# Refining a minibinder against TsaE

The target is tRNA threonylcarbamoyladenosine biosynthesis protein TsaE from Candidatus Doudnabacteria.

Target sequence: MEKISLNEIDDFAKKLAKELKGGEILALVGDLGSGKTTFTKALGKALNIKANIISPTFILMNVFPAKLPGQKGKPIYLYHLDLYRTKNFREVKALGITEVWGEKDTVTVIEWADKIKKYLPKEARFIYFKTSKERSVP

Starting binder sequence: MKVVKLKVPIEGDIPIKTLKNIAEVEIENYVAENPEEMKGYRLFLFIISVKDGYLNIDAYFVQ

A model of the two together, with the target as the first chain:
């Protein structure tokens, strides 16, 4: 049985963080347990976020001051959304995210982004997490 | 960790589900066309985005 190690998620998160320039919208897609939240925590660490990042299931969105390592520590805000409990786009719009996403001083990470895929800007980057052909629950 | 970058010309507004399927086919083709390079590697994740009339595909492989 093979599984993706935490080191591989960390390595990917560090590599991606170096490429971020500001304005990116990262739409995370994958089954439950595929590594979306683990990746978001690793990305936050790579962006020098001091707070403990947990999924914002209750309030849908958290915002963290962060720094872009590939842009000489440029300050930005990381917006972290978890749309698992979201029923419609109106709830997402009410958070104010559509007024800020894409701005050069932001990076937006959206878990369960397929719930609003029709409303995401064209430049959104969809990240598809793959696991082995089967879930690893024997 | 190995990164394979692919770029596919596209026209018009293509649904994201179709773009995902195109990306998966292109990744599979690359692996099939480069068996020695890709021996022992497995697809970990891939990223797709659309810019300037191209589907951009970044495929991340691990051993």
């Amino acid at each position: 049985m093979e599984k993706i190690s935490l080191n591989e998620i960390d390595d990917f998160a560090k590599k991606l963080a170096k490429e971020l320039k500001g304005g990116e919208i990262l739409a995370l897609v994958g089954d439950l347990g595929s590594g979306k939240t683990t990746f978001t925590k690793a990305l936050g660490k790579a962006l020098n976020i001091k707070a403990n990042i947990i999924s914002p299931t209750f309030i849908l969105m958290n915002v963290f001051p962060a720094k872009l390592p590939g842009q000489k520590g440029k300050p930005i805000y990381l917006y972290h959304l978890d749309l698992y409990r979201t029923k419609n786009f109106r709830e997402v719009k009410a958070l104010g995210i559509t007024e800020v996403w894409g701005e050069k001083d932001t990076v937006t990470v959206i878990e369960w982004a397929d719930k609003i895929k029709k409303y995401l800007p064209k430049e959104a980057r969809f990240i598809y997490f793959k696991t082995s052909k089967e879930r690893s629950v024997p | 960790m190995k990164v394979v970058k692919l770029k596919v010309p596209i026209e018009g507004d293509i649904p994201i589900k179709t773009l995902k399927n195109i990306a998966e086919v292109e990744i599979e083709n690359y692996v099939a066309e480069n068996p020695e390079e890709m021996k022992g590697y497995r697809l970990f994740l891939f990223i797709i985005s659309v810019k300037d009339g191209y589907l951009n595909i970044d495929a991340y492989f691990v051993q």

All structures and binding changes here are computed predictions, not laboratory measurements.

## Along the binder's second and third strands

The first round is Arg42Lys + Val62Ile. On the binder's second strand, Arg42 forms a salt bridge with target Glu2, while Val62, on the third, rests against target Glu8. Versus the running best, here the starting design, the pair is predicted to bind about equally well. Ile62 keeps its partner, but Lys42 only grazes target Arg135 and Val137, and binder Phe44 leaves target Phe12. The salt bridge appears dispensable, and neither swap is kept.

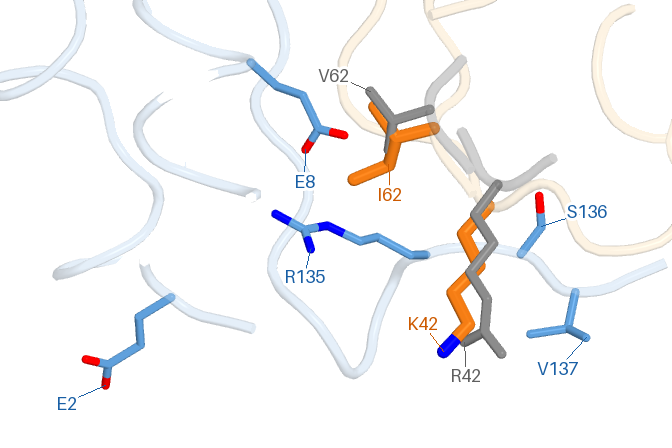
Arg42Lys + Val62Ile near target Glu2, Glu8 and Arg135, with old side chains gray, new ones orange and target residues blue. Throughout, dashed lines are the polar contacts of just the one model drawn; the text counts only contacts that most of the models share.

Next comes Val50Gln + Tyr60Phe. Second-strand Val50 brushes target Lys122 and Glu123, and third-strand Tyr60 lies against target Phe12 and Lys15. Judged against the running best, this variant's modelled hold is neither firmer nor looser, so it is set aside. Gln50 stays peripheral and Phe60 keeps both contacts, suggesting that the ring matters more than its hydroxyl.

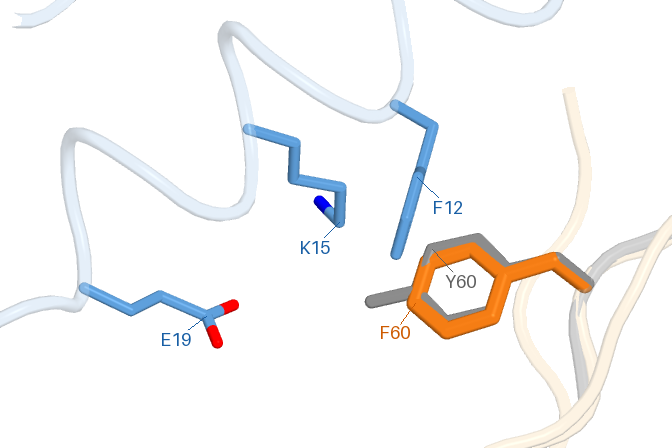
Tyr60Phe beside target Phe12, Lys15 and Glu19.

Ser49His changes a second-strand residue that touches target Arg125. According to the prediction, it makes the binder better at holding the target, and it joins the running best. His49 has the same partner, but its ring may offer the arginine a broader surface than serine can.

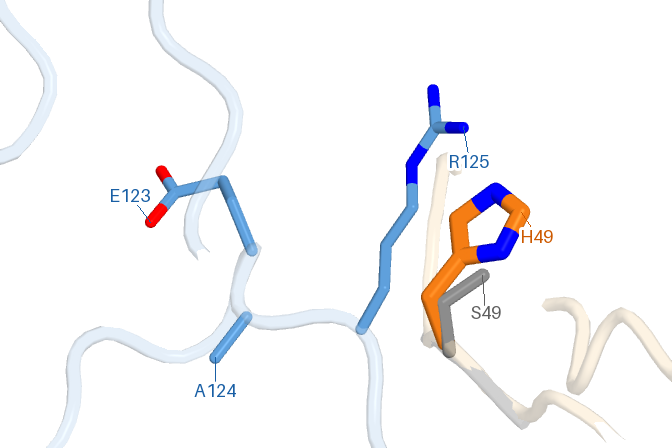
Ser49His beside target Glu123, Ala124 and Arg125.

## Where the target's helix meets its sheet

Met1Val alters the binder's opening loop, where methionine leans on Asp11 and Phe12 of the target's helix. With it in place, predicted binding falls, so Met1 stays. Val1 touches target Glu8 instead, and binder Tyr60 loses target Lys15. The short, branched side chain probably lacks methionine's reach.

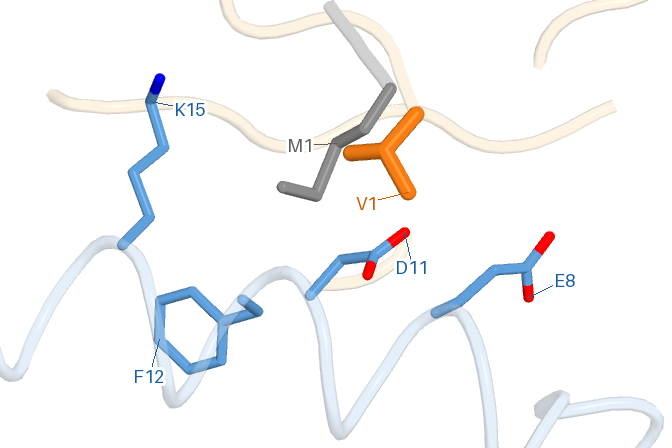
Met1Val with target Glu8, Asp11, Phe12 and Lys15.

Ile47Gln replaces a second-strand side chain nestled against the target's helical Phe12 and strand residue Ile127. The swap makes predicted binding much weaker and is dropped. No reliable bound arrangement emerges, so new contacts cannot be read. A likely cause is the cost of burying a polar amide between hydrophobic groups that offer it no hydrogen bonds.

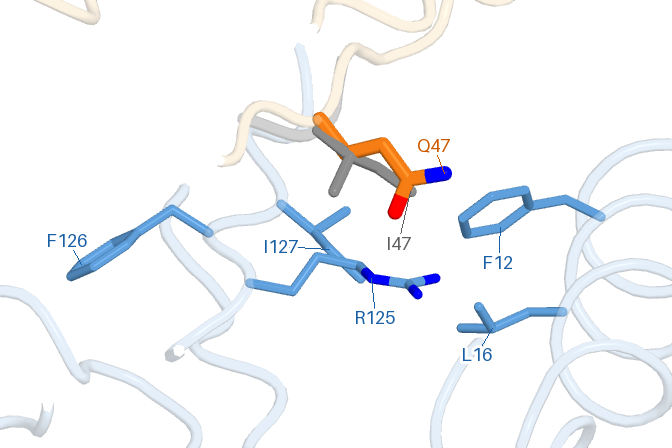
Ile47Gln with target Phe12, Leu16 and Ile127.

Phe44His lies earlier on that strand, where Phe44 presses against target Glu8 and Ile9 and shares a backbone hydrogen bond with target Lys130. Versus the running best, it is predicted to bind far worse, and Phe44 stays. The variant cannot be placed on the target with confidence. Histidine is aromatic too, but perhaps too small and polar for this spot.

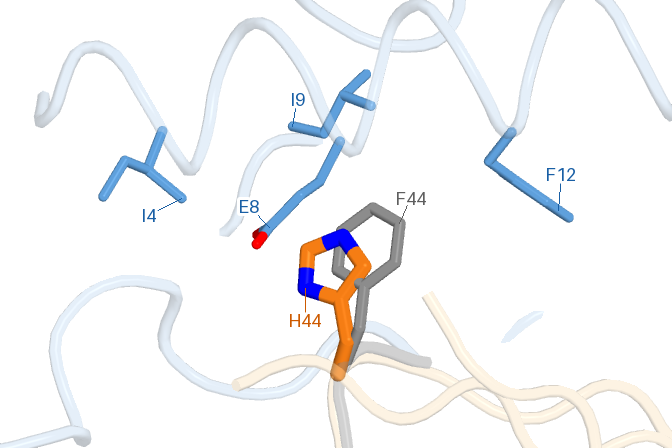
Phe44His with target Ile4, Glu8, Ile9 and Phe12.

Met1Asp revisits the methionine resting on target Asp11 and Phe12. Judged against the running best, the variant's computed hold is looser, and it is discarded. Asp1 brings a negative charge near target Glu8 and Asp11, which probably repel it. As with valine, binder Tyr60 also loses target Lys15, so methionine may help seat this corner.

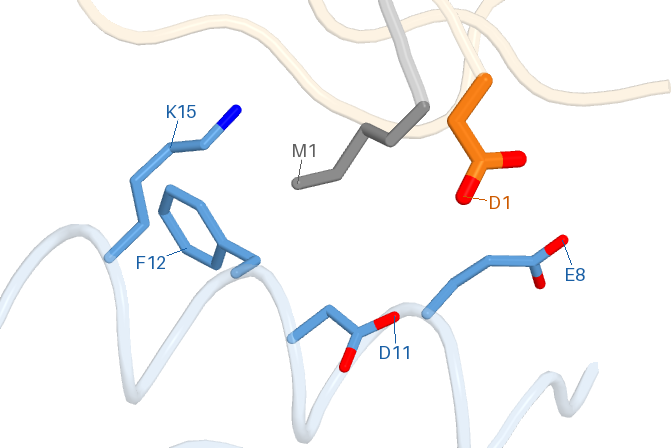
Met1Asp with target Glu8, Asp11, Phe12 and Lys15.

Phe44Met + Phe46Asp changes two second-strand rings: Phe44, against target Glu8 and Ile9, and Phe46, against target Tyr128 and Lys130. According to the prediction, the pair makes the binder worse at holding the target, so both rings stay. The backbone hydrogen bonds survive, and Met44 touches target Ile4, Glu8 and Phe12. Asp46 still meets Tyr128 and forms a salt bridge with Lys130, while binder Glu24 loses its own bridge to that lysine and binder Arg42 gains one to target Glu2. The new charge pairs may not repay the lost aromatic packing, though neither swap can be blamed alone.

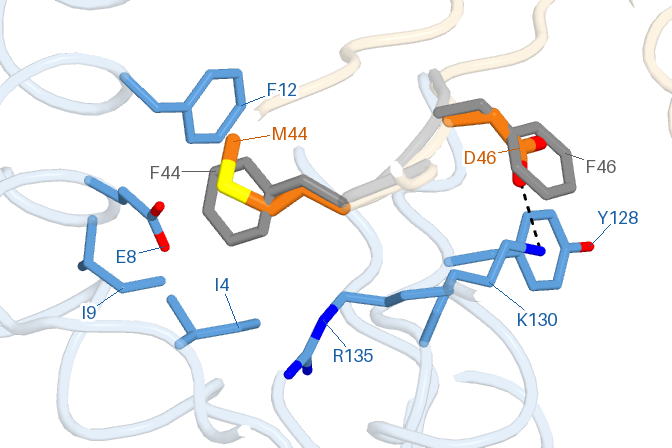
Phe44Met + Phe46Asp with target Ile4, Glu8, Phe12, Tyr128 and Lys130.

Gly40Ser + Ile47Val pairs a loop glycine that has no lasting target contact with the isoleucine touching target Phe12 and Ile127. With both in place, predicted binding rises, and this becomes the running best. Ser40 likewise finds no regular partner, Val47 keeps both contacts, and binder Met1 loses target Phe12. Unlike glutamine, valine is hydrophobic and well suited to a strand. It may fit more comfortably than isoleucine, but the contacts do not reveal which swap helps.

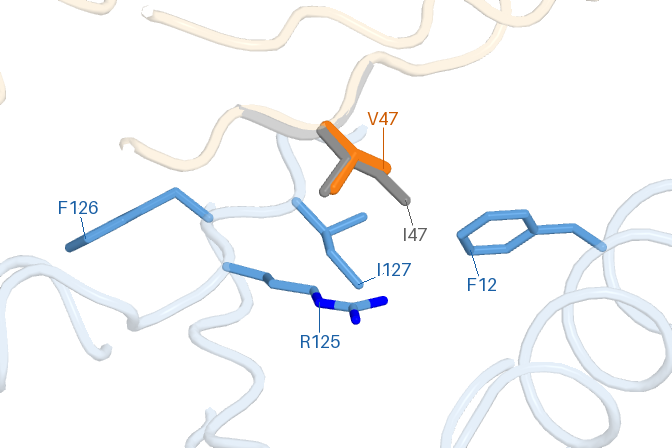
Ile47Val with target Phe12, Phe126 and Ile127.

Arg42Leu removes a second-strand charge that now only skims target Lys3 and Ser136. It makes predicted binding essentially no different and is not kept. Leu42 merely brushes target Arg135, again suggesting a marginal position.

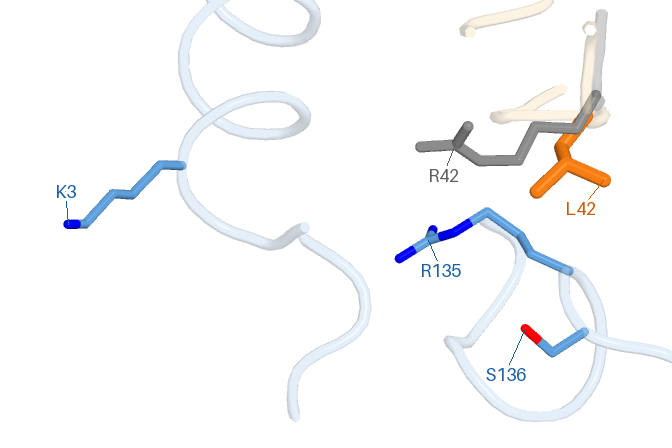
Arg42Leu near target Lys3, Arg135 and Ser136.

Phe44Asn puts a small amide in place of the ring, currently against target Ile4, Glu8 and Ile9. Versus the running best, it is expected to bind far worse and is dropped. The bound arrangement becomes uncertain, as with histidine, consistent with a need for hydrophobic bulk here.

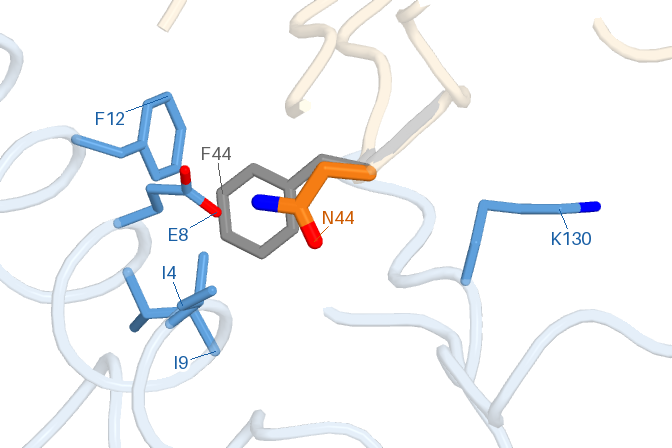
Phe44Asn with target Ile4, Glu8, Ile9 and Lys130.

## The flanks of the interface

Lys17Asp reverses a charge on the binder's first helix, where the lysine makes no persistent target contact. Judged against the running best, the variant's modelled hold is firmer, and the swap is carried forward. Asp17 settles against target Lys117 and forms a salt bridge, plausibly replacing mild repulsion with attraction. Compare Met1Asp, where the same side chain lands among acidic neighbors.

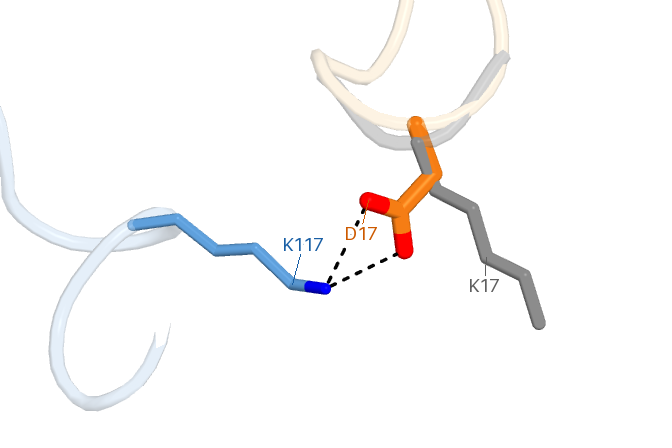
Lys17Asp beside target Lys117.

Val62His changes the third-strand residue touching target Glu8. According to the prediction, the binder is no better or worse at holding the target, so Val62 stays. His62 adds a hydrogen bond to Glu8, and binder Met1 regains target Phe12. Competition from water may leave such a bond worth little.

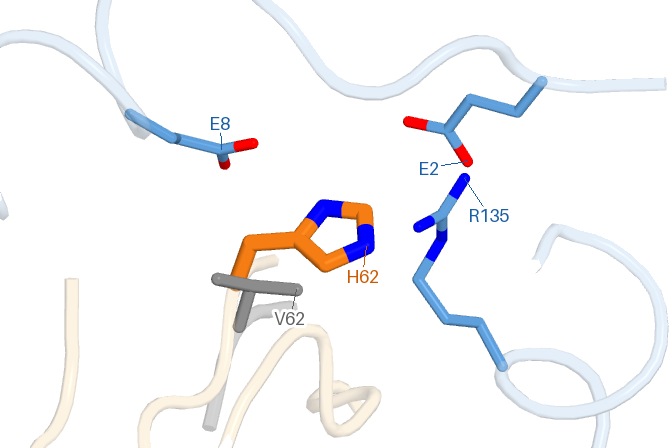
Val62His near target Glu2, Glu8 and Arg135.

## Along the paired strands

Phe44Asn + Leu45Trp alters two neighbors: Phe44 touches target Glu8 and Ile9, and Leu45 touches target Phe12, Ile127 and Phe129. With the pair in place, predicted binding falls, and neither is kept. Asn44 retains the backbone bond and meets target Arg135, while Trp45 spans target Glu8, Ile9, Phe12 and Phe129. Binder Met1 loses target Asp11, and binder Asp13 loses its salt bridge to target Lys122. Tryptophan may partly fill the vacated space, since the drop is milder than for Phe44Asn alone, although the running best has also changed since then.

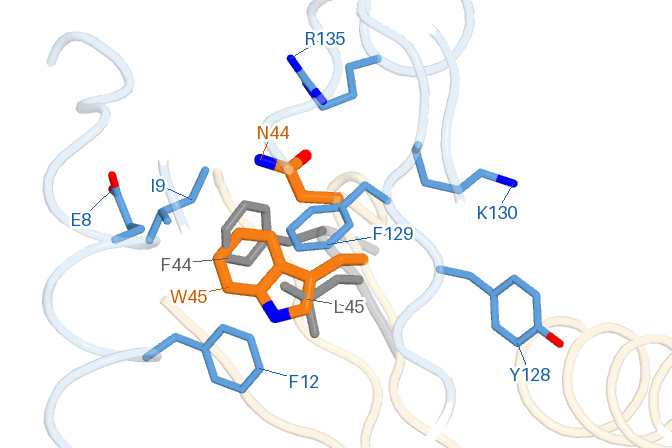
Phe44Asn + Leu45Trp with target Glu8, Ile9, Phe12, Phe129 and Arg135.

Ile48Val shortens a residue that touches target Tyr128 and shares a backbone hydrogen bond with target Phe126. The swap leaves computed binding about the same, so Ile48 remains. Val48 keeps the bond but loses Tyr128, suggesting that this side-chain contact contributes little.

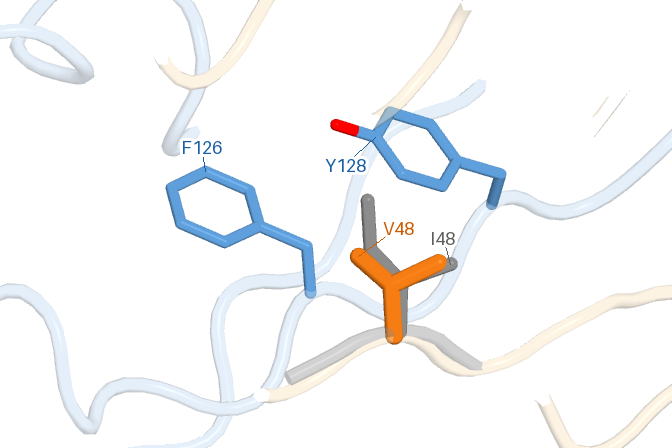
Ile48Val beside target Phe126 and Tyr128.

Arg42Gln + Phe44Lys replaces an arginine now grazing target Arg135 and the ring against target Glu8 and Ile9. Versus the running best, the pair is predicted to bind far worse and is discarded. Gln42 brushes target Ser132, and Lys44 keeps its backbone bond but shifts to target Ile4. Binder Met1 and Leu45 lose target Asp11 and Ile127, respectively. Earlier rounds make the missing ring the likelier cause, though this one does not isolate it.

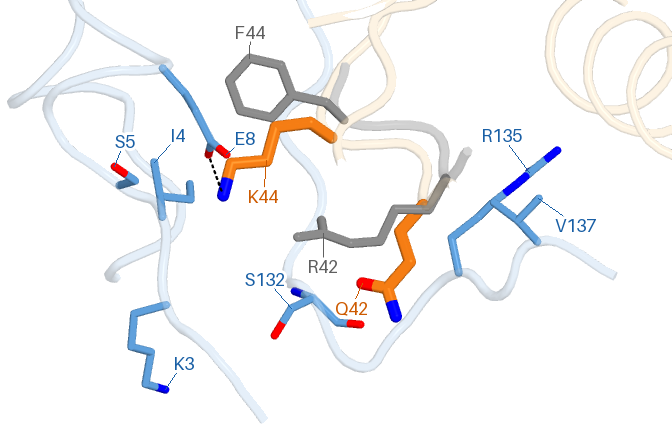
Arg42Gln + Phe44Lys with target Ile4, Glu8, Ser132 and Arg135.

## The whole interface

The overall best carries Lys17Asp + Gly40Ser + Ile47Val + Ser49His. It is predicted to bind far better than the start, with a confidently modelled interface.

Final binder sequence: MKVVKLKVPIEGDIPIDTLKNIAEVEIENYVAENPEEMKSYRLFLFVIHVKDGYLNIDAYFVQ

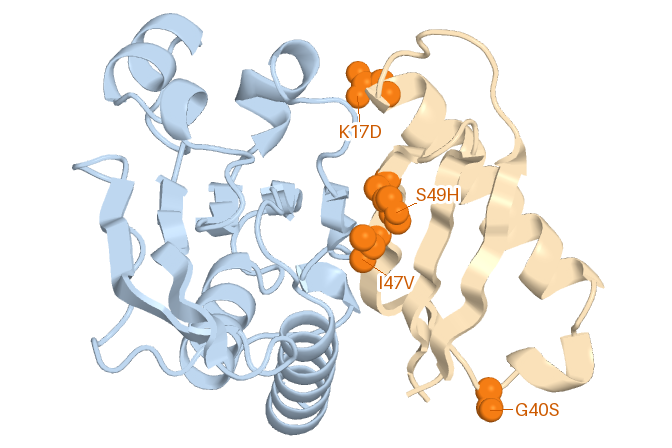
The final complex, with the target pale blue, the binder pale orange and side chains that differ from the start as orange spheres.

The predictions favor a binder strand whose positions 44, 46 and 48 pair through the backbone with target Lys130, Tyr128 and Phe126. Its central side chains do best when hydrophobic: phenylalanine at 44, valine or isoleucine at 47, and probably Leu45 and Phe46, which are changed only alongside position 44.

Around that core, the predictions favor binder Met1 on the target's helix, His49 against target Arg125, and Asp17 facing target Lys117. Binder positions 42, 48, 50, 60 and 62 appear to tolerate modest side-chain changes. The choices to avoid are polar side chains at 44 or 47, a short or acidic residue at 1, and giving up central aromatic packing for a salt bridge.